# Side-chain swaps in an antibody Fv against a bacterial ATP-binding protein

Target, a bacterial ATP-binding protein: MSEAGKLYFLCGKMAAGKSTLARELAQRGAAILLVQDEWLEHLFPDDIVDVPAFAKFSARLRAALTDHICTLLSRGTSVVLDFPGNTRTQRAWFRELLKRAKADHELHFIDAPDELCKAQLRDRSRHLAVGTPWTTDAEFDAITKFFQPPTADEGFNVIRCQRAQGAGDDRREGSATRPIQNTDEPV

Starting Fv, numbered sequentially along each chain: VH: EVQLVESGGGLVQPKGSLKLSCAASGFTFSDYFMNWVRQAPGKGLEWVARILIKKNSYATYYADSVKDRFTISRDDSQSMLYLQMNNLKTEDTAMYYCVREKLVLLGSVNSPYFDYWGQGTLVTVSA VL: DIQMTQSTSSLSASLGDRVTISCRASQDIESYLNWYQQKPDGTVKVLIYYTILLISGVPSRFSGSGSGTDYSLTISNLEQEDIATYFCQQVLALPFTFGGGTKLEIK

Computed backbone of the complex, before any changes:
Amino acid sequence: MSEAGKLYFLCGKMAAGKSTLARELAQRGAAILLVQDEWLEHLFPDDIVDVPAFAKFSARLRAALTDHICTLLSRGTSVVLDFPGNTRTQRAWFRELLKRAKADHELHFIDAPDELCKAQLRDRSRHLAVGTPWTTDAEFDAITKFFQPPTADEGFNVIRCQRAQGAGDDRREGSATRPIQNTDEPV
Amino acid sequence: EVQLVESGGGLVQPKGSLKLSCAASGFTFSDYFMNWVRQAPGKGLEWVARILIKKNSYATYYADSVKDRFTISRDDSQSMLYLQMNNLKTEDTAMYYCVREKLVLLGSVNSPYFDYWGQGTLVTVSA
Amino acid sequence: DIQMTQSTSSLSASLGDRVTISCRASQDIESYLNWYQQKPDGTVKVLIYYTILLISGVPSRFSGSGSGTDYSLTISNLEQEDIATYFCQQVLALPFTFGGGTKLEIK
């Protein structure tokens, strides 16, 4: 008896811990983890110099993977997508996958306070070589202003991971402080 | 002080050719992506061409309206940017600006803006 | 190609006024939008990048807002030196397209 697999995808501010949670979900759910940044690094290691290149090649990657992900899900294999999911436009691709595969899903929303995320970004910057680019508080605020948390009209099954303000989740903070974005980004 | 000085504009007939130059000073030219932007009389700004740096094998990009007719190039040893324009059309009549591109890291992606513009050089294509 | 539309080609306003210049993209540009000022003598400078981030040295009376397809540049307390044409530019995708410009004049 074959039941469809489940699709997992994530939403959360910069340095909130999305990549760590994605790995945990894949282990717990016996799911295949797909990480956009790893695919882009392997396919286009020197080409993604700016936003236009990122947009172009990430769109090519999504187009290439769409039918394959749907086939995995329809065959009963669960999939975790560590792909951008912070805007309604980005989440539209996840909705397309769900419609095609008729699969169950979970949208994991890491709801962390801004100051927690900023503190983790500042901690990363203290260990960088002089002259290495990093995201400032002002740039974090600008990026975060355009963050679109999931809303009920989008129709996702949202699983909320609320990070307590001021409490500091040592388990998550340690994991979320790694400079994940620096492995795949041109400088 | 960053300066970009264009030259080589002038009056040319349709199907003619012209080569624009831009002399850069006040910064390490070889570290910056460079662009050409044009403005037809009484009209808005139109991006024309872009060239990356040695690290990116000097990759080039063109607007569809000029592709296969225009060639952007650079000489890092002389801090010069060029635009070779062939098979010119009356629609190519414009002020041509030499433009420096700045990249800013926003999260995990570099975003461009054009932080320094030359004064422009006028190209007139008239039968 | 992503089209950028500035529906108002010309504005007149008085010194001290608050002015808002609109820009619409043909698709979501994810806030990858810059604003430029072109003075009457033709000189161009960048004012704002990423919708809201002010370039160093630009007066704080300039501000940007918007998301998705709809963006704005606001000039508070208009000054004589603000006589210029203002262009938005998207940088999500090549070609880097500009809006048609909004010419600002002082009455």

All structures and binding effects described here are computed predictions, and none has been measured.

## Design 1: VL Leu53Asp

The binder is modified through VL Leu53Asp, and its predicted affinity falls sharply. In the parent, this CDR-L2 leucine rests against target Ala142, whereas the variant cannot be placed reliably on the target. Aspartate probably suits the spot poorly because it replaces a nonpolar contact with a negative charge near target Glu139.

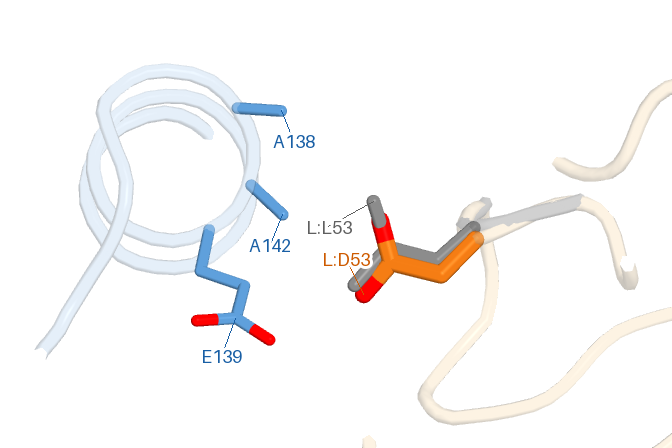
VL Leu53Asp is overlaid on the parent's pose near target Ala138, Glu139 and Ala142, with the old side chain gray, the new one orange and target residues blue. Dashes in these pictures mark polar contacts in a single prediction; the text goes by what most predictions agree on, which may be fewer bonds.

## Design 2: VH Leu106Gly

Predicted binding after VH Leu106Gly is much weaker. The CDR-H3 leucine lies against target Glu139, and without it no dependable binding mode emerges. Glycine removes the side chain and loosens the backbone, and either change could account for the loss.

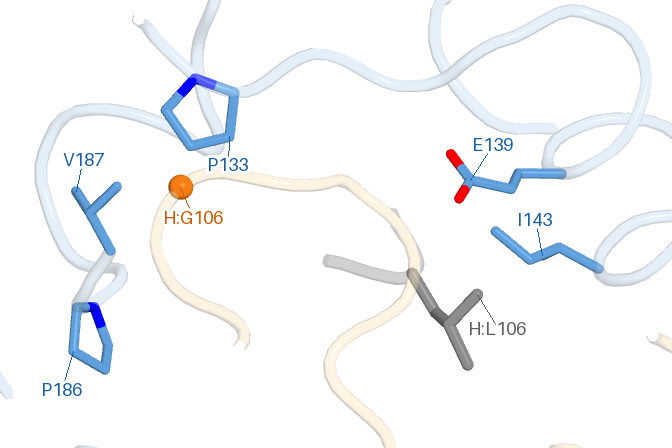
VH Leu106Gly is overlaid on the parent's pose near target Pro133, Glu139 and Ile143.

## Design 3: VH Leu52Val/Glu101Asn/Leu106Glu/Gly107Asp

VH Leu52Val/Glu101Asn/Leu106Glu/Gly107Asp greatly weakens modelled binding. In the parent, VH Leu52 grazes target Val49, VH Glu101 sits near the like-charged target Asp50, VH Leu106 meets target Glu139, and the VH Gly107 backbone hydrogen-bonds to target Thr135. The variant has no well-defined placement. New acidic groups facing an acidic surface may outweigh any relief of repulsion at VH 101, although the swaps cannot be judged separately.

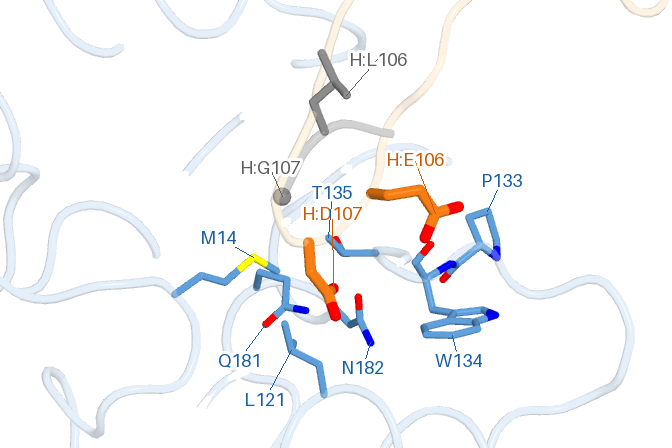
VH Leu106Glu/Gly107Asp is overlaid on the parent's pose near target Pro133, Trp134 and Thr135.

## Design 4: VH Leu105Trp

Under VH Leu105Trp, binding is predicted to be worse. The CDR-H3 leucine nestles against target Pro133 and Trp134, while the tryptophan variant finds no convincing fit. Both side chains are hydrophobic, so the likelier problem is the size or shape of the indole.

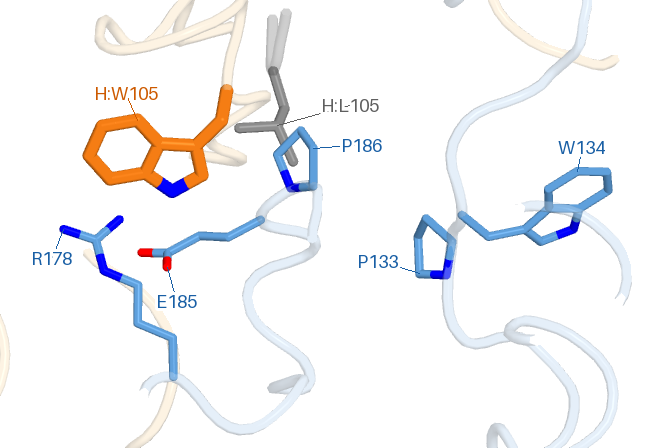
VH Leu105Trp is shown with target residues including Pro133 and Trp134.

## Design 5: VL Leu53Phe

Variant VL Leu53Phe is predicted to be strongly affinity-lowering. The parent's leucine contacts target Ala142, but with phenylalanine the arrangement of the complex becomes uncertain. Since an aromatic ring and an aspartate both fare badly, this position appears to prefer a medium-sized aliphatic side chain.

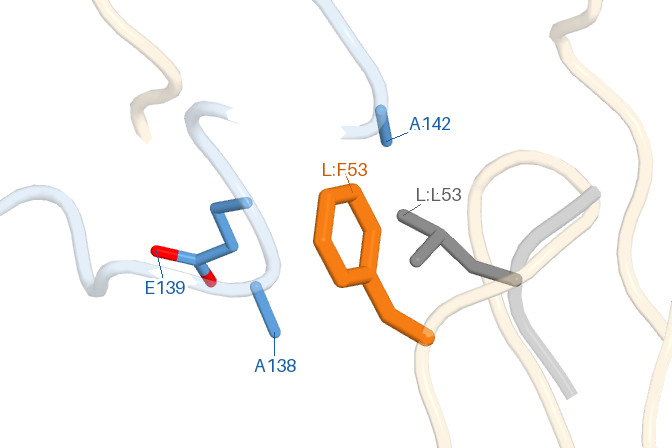
VL Leu53Phe is shown beside target Ala138, Glu139 and Ala142.

## Design 6: VH Ser111Gly

The swap VH Ser111Gly modifies CDR-H3, and computed affinity drops steeply. The serine only brushes target Val51, yet the glycine variant lacks a reliable pose. So slight a contact does not explain the loss, which may instead reflect a more flexible loop.

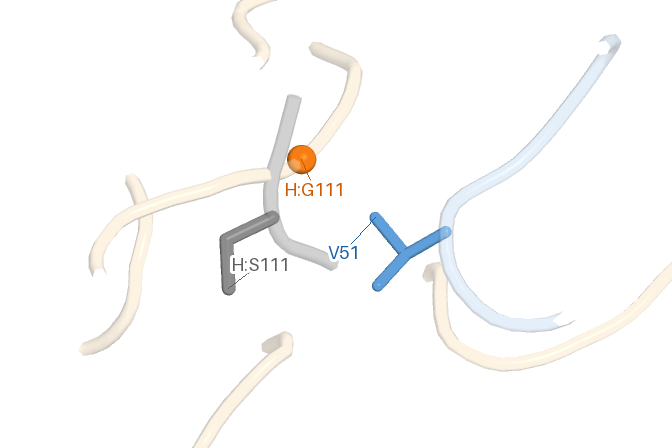
VH Ser111Gly is shown beside target Val51.

## Design 7: VH Leu103Phe

Expected binding after VH Leu103Phe is about the same. The CDR-H3 leucine skims target Val49 and Asp50, whereas the phenylalanine lies against target Gln181 in a shifted pose. VH Ala59 gains contact with target Asp46, and VH Lys102 with target Pro133. The rearrangement brings no net benefit, and the starting Fv remains the parent.

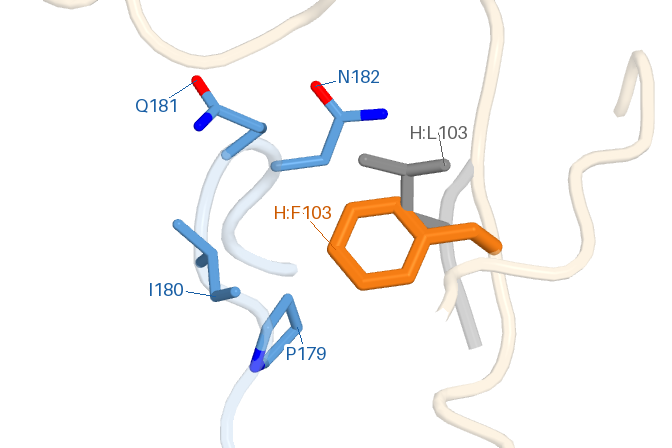
VH Leu103Phe is shown near target Pro179, Ile180, Gln181 and Asn182, with the parent overlaid on the new pose.

## Design 8: VH Phe33Glu

VH Phe33Glu greatly improves predicted binding. The CDR-H1 phenylalanine leans on target Val49, while the glutamate makes no lasting contact with the target. The pose shifts, and VL Leu53 now reaches target Glu139. The gain may come from this repositioning, since the contacts at VH 33 itself do not explain it. This design becomes the parent.

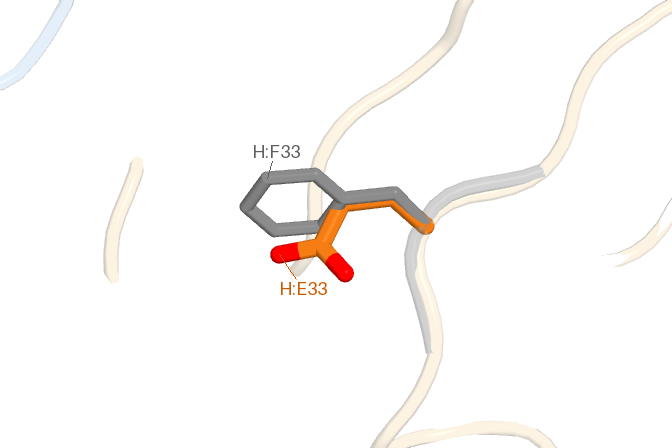
VH Phe33Glu is shown with the parent overlaid on the new pose and no target residue near enough to draw.

## Design 9: VH Leu105Ile

Under VH Leu105Ile, modelled binding is far worse. The leucine fits against target Pro133 and Trp134, and its backbone hydrogen-bonds to target Thr135. With isoleucine, no trustworthy complex is obtained. These side chains are isomers, so branching next to the backbone plausibly disturbs the fit. Together with the tryptophan result, this suggests that shape matters here.

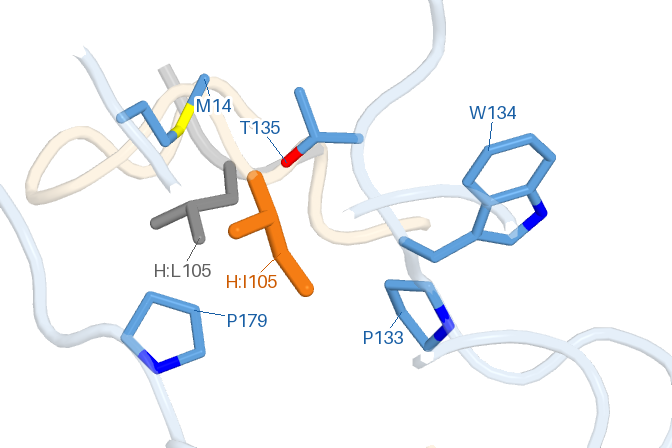
VH Leu105Ile is shown with target residues including Pro133, Trp134 and Thr135.

## Design 10: VH Ser57Asn

Variant VH Ser57Asn is computed to be roughly affinity-preserving. The CDR-H2 serine lightly touches target Asp46, and the asparagine just reaches target Pro45 and Asp46 as the pose shifts. This peripheral site seems to accept either small polar residue. The swap is not retained in this step.

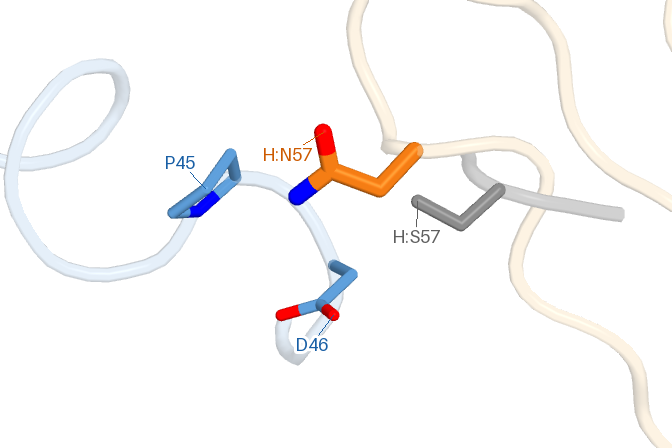
VH Ser57Asn is shown beside target Pro45 and Asp46.

## Design 11: VH Tyr32Ile

The binder is modified through VH Tyr32Ile, and its predicted affinity rises. The CDR-H1 tyrosine hydrogen-bonds to the backbone of target Gly131, which the isoleucine merely grazes. That bond appears dispensable, but the contacts offer no reason for the gain. The new parent carries VH Tyr32Ile/Phe33Glu.

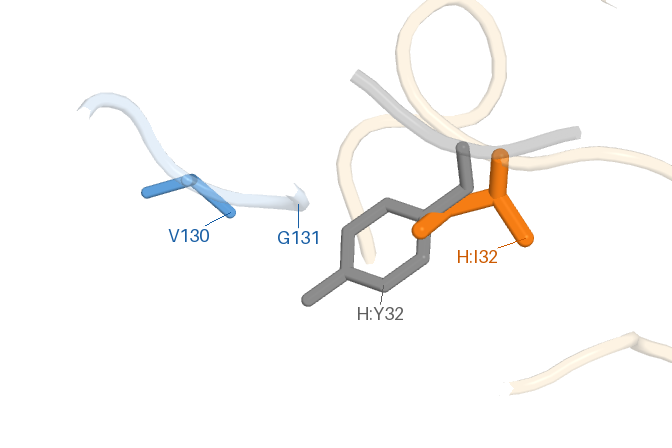
VH Tyr32Ile is shown beside target Val130 and Gly131.

## Design 12: VH Glu33Phe/Ser57Asn/Glu101Thr with VL Ser31Ala

Predicted binding after VH Glu33Phe/Ser57Asn/Glu101Thr with VL Ser31Ala is stronger. The restored VH Phe33 again meets target Val49, and VL Ala31 settles against target Phe146, where the serine has no stable contact. VH Asn57 gives up the serine's faint touch on target Asp46, and neither residue at VH 101 engages the target steadily.

As the pose shifts, VH Arg50 trades a hydrogen bond to the target Val49 backbone for a salt bridge with target Asp50. VH Leu52 closes on target Val49, and VH Gly107 regains its backbone bond to target Thr135. VH Asn56 and Tyr61 lose hydrogen bonds to the backbone of target Pro45 and Asp46, respectively.

Added nonpolar packing may help, as may removal of the VH 101 charge that lies near target Asp50 in the starting Fv, but no single swap can be credited. All four are carried forward.

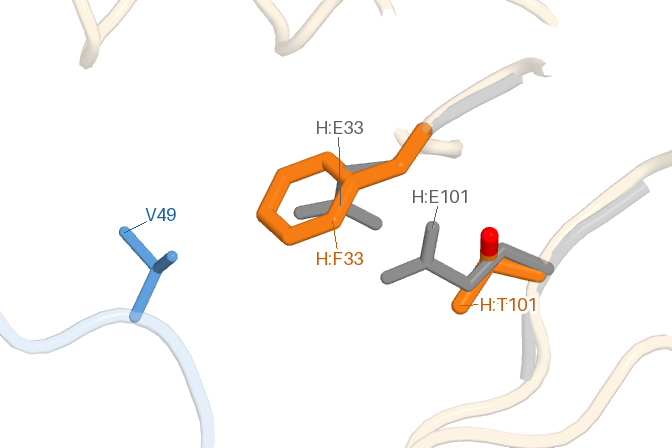
VH Glu33Phe/Glu101Thr is shown near target Val49, with the parent overlaid on the new pose.

## Design 13: VH Pro112Asn

VH Pro112Asn weakens computed binding. The CDR-H3 proline sits against target Asp50, while the asparagine holds no steady contact. VH Gly107 loses its bond to target Thr135, and VH Asn110 loses both its bond to the target Val49 backbone and its packing against target Asp50. A new hydrogen bond from VH Asn56 to the target Asp46 backbone does not compensate. The spread of these losses suggests that proline braces the loop.

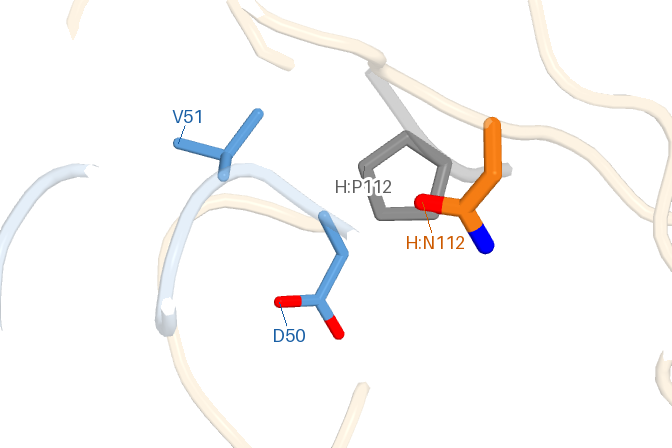
VH Pro112Asn is shown beside target Asp50 and Val51.

## Design 14: VH Val104Ala/Leu106Arg/Asn110Asp with VL Ile52Ser

Under VH Val104Ala/Leu106Arg/Asn110Asp with VL Ile52Ser, expected binding is much worse, and the pose is different. VH Leu106 covers target Glu139 and Ile143, whereas the arginine only skims target Ile143 and Thr177. VH Asn110 hydrogen-bonds to target Val49 and Val51 and lies against target Asp50, whereas the aspartate just brushes target Val51 and Thr177.

VL 52 loses its packing against target Ala142 and Phe146, and VH 104 its slight contact with target Glu139. Lost hydrophobic surface and repulsion from target Asp50 are both plausible causes.

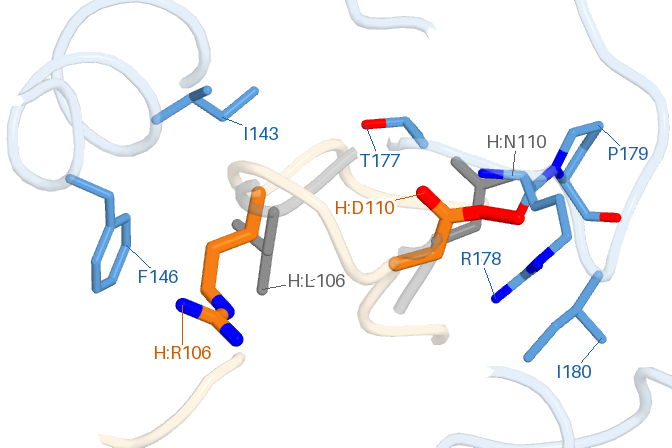
VH Leu106Arg/Asn110Asp is shown near target Ile143, Phe146 and Thr177, with the parent overlaid on the new pose.

## Design 15: VH Arg50Tyr/Leu105Tyr/Leu106Lys with VL Tyr50Phe

Variant VH Arg50Tyr/Leu105Tyr/Leu106Lys with VL Tyr50Phe is predicted to be affinity-lowering. At VH 50, the salt bridge to target Asp50 becomes a hydrogen bond. VH Tyr105 still meets target Pro133 and Trp134, but the backbone bonds from VH 105 and 107 to target Thr135 disappear. VH Lys106 keeps target Ile143 and loses target Glu139, while VH Asn110 and Pro112 no longer pack against target Asp50.

VL Phe50 preserves the tyrosine's contacts with target Ala142, Ile143 and Phe146, so the VH swaps are the likelier cause, though none is isolated.

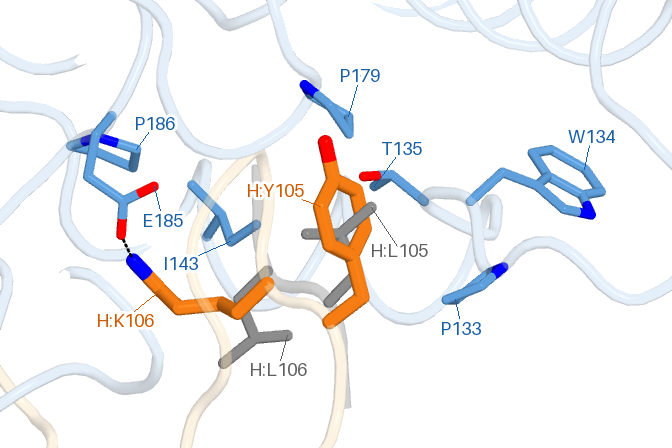
VH Leu105Tyr/Leu106Lys is shown with target residues including Pro133, Trp134, Thr135 and Ile143.

## Design 16: VH Phe33Tyr

The swap VH Phe33Tyr modifies CDR-H1, and modelled affinity holds about steady. Either ring rests on target Val49, although VH Asn110 loses its hydrogen bond to that residue's backbone. The added hydroxyl brings no evident advantage, and the parent keeps phenylalanine.

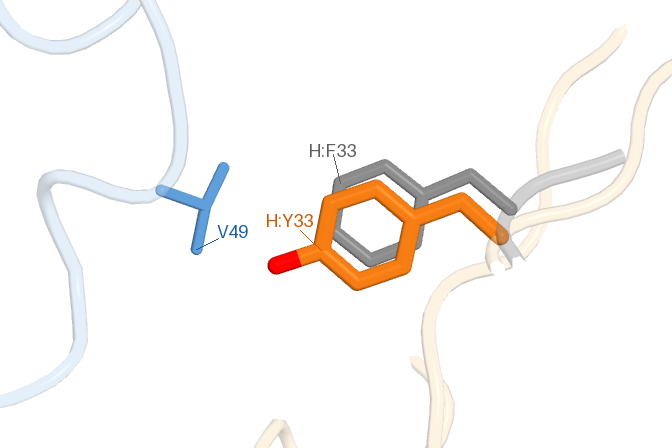
VH Phe33Tyr is shown beside target Val49.

## Design 17: VH Leu106Asp with VL Val91Asn/Leu92Ser/Ala93Val

Predicted binding after VH Leu106Asp with VL Val91Asn/Leu92Ser/Ala93Val is far weaker, and the variant's position on the target is unresolved. In the parent, VH Leu106 lies across target Glu139 and Ile143, while the three CDR-L3 residues make only glancing contacts around target Pro52. An aspartate facing target Glu139 is a likely liability, but changes to CDR-L3 may also contribute.

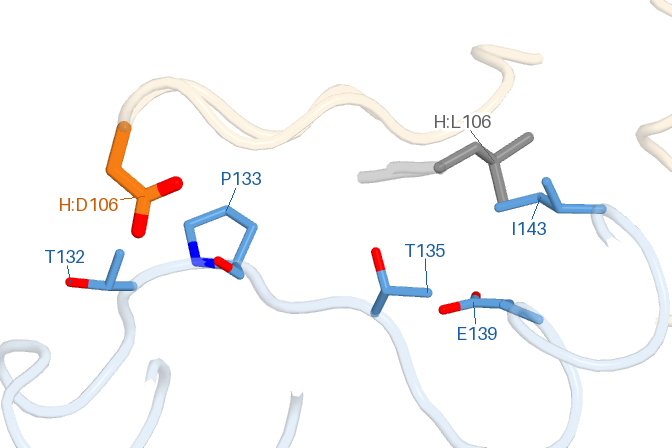
VH Leu106Asp is overlaid on the parent's pose near target Thr135, Glu139 and Ile143.

## The resulting Fv and what the target wants

Design 12 is the best overall, with a confidently modelled interface and far better predicted binding than the starting Fv. It differs from the start by VH Tyr32Ile/Ser57Asn/Glu101Thr and VL Ser31Ala, since VH 33 has returned to phenylalanine.

Its sequence: VH: EVQLVESGGGLVQPKGSLKLSCAASGFTFSDIFMNWVRQAPGKGLEWVARILIKKNNYATYYADSVKDRFTISRDDSQSMLYLQMNNLKTEDTAMYYCVRTKLVLLGSVNSPYFDYWGQGTLVTVSA VL: DIQMTQSTSSLSASLGDRVTISCRASQDIEAYLNWYQQKPDGTVKVLIYYTILLISGVPSRFSGSGSGTDYSLTISNLEQEDIATYFCQQVLALPFTFGGGTKLEIK

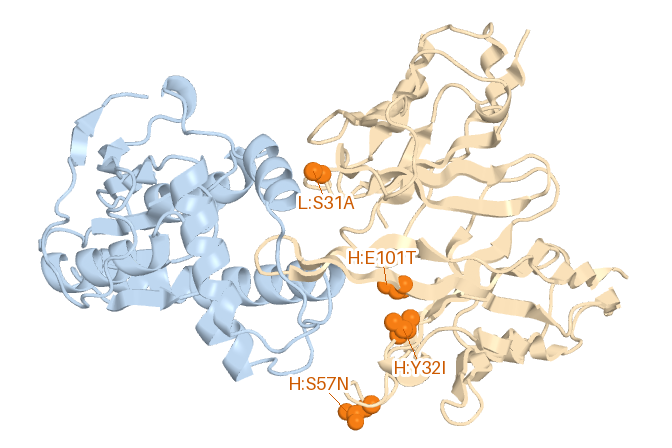
The final complex is shown with the target pale blue, the binder pale orange and the side chains that differ from the start as orange spheres.

The predictions favor a CDR-H3 that keeps its shape and its aliphatic contacts. VH Leu105 fits target Pro133 and Trp134, VH Leu106 covers target Glu139 and Ile143, and the backbone at VH Leu105 and Gly107 bonds to target Thr135. VH Val109, Asn110 and Pro112 hold the target stretch from Val49 to Phe54, with VH Ser111 probably supporting the loop.

Around target Asp50, they favor a positive VH Arg50 and, less certainly, a neutral VH 101. Isoleucine is preferred to tyrosine at VH 32. VH 33 has no simple rule, as phenylalanine and tyrosine fare alike against target Val49, yet glutamate is much better than phenylalanine in the starting Fv.

On VL, they favor largely nonpolar packing against the target helix bearing Ala142, Ile143 and Phe146, supplied by VL Ala31, Tyr50, Ile52 and Leu53. VL Tyr32, Leu94 and Phe96 add contacts with target Val51 and Pro52, although these positions are untested.

The predictions disfavor tryptophan or isoleucine at VH 105, aspartate or phenylalanine at VL 53, glycine at VH 106 or 111, and asparagine in place of VH Pro112. Every design with a charge at VH 106 also fares worse, though always alongside other swaps.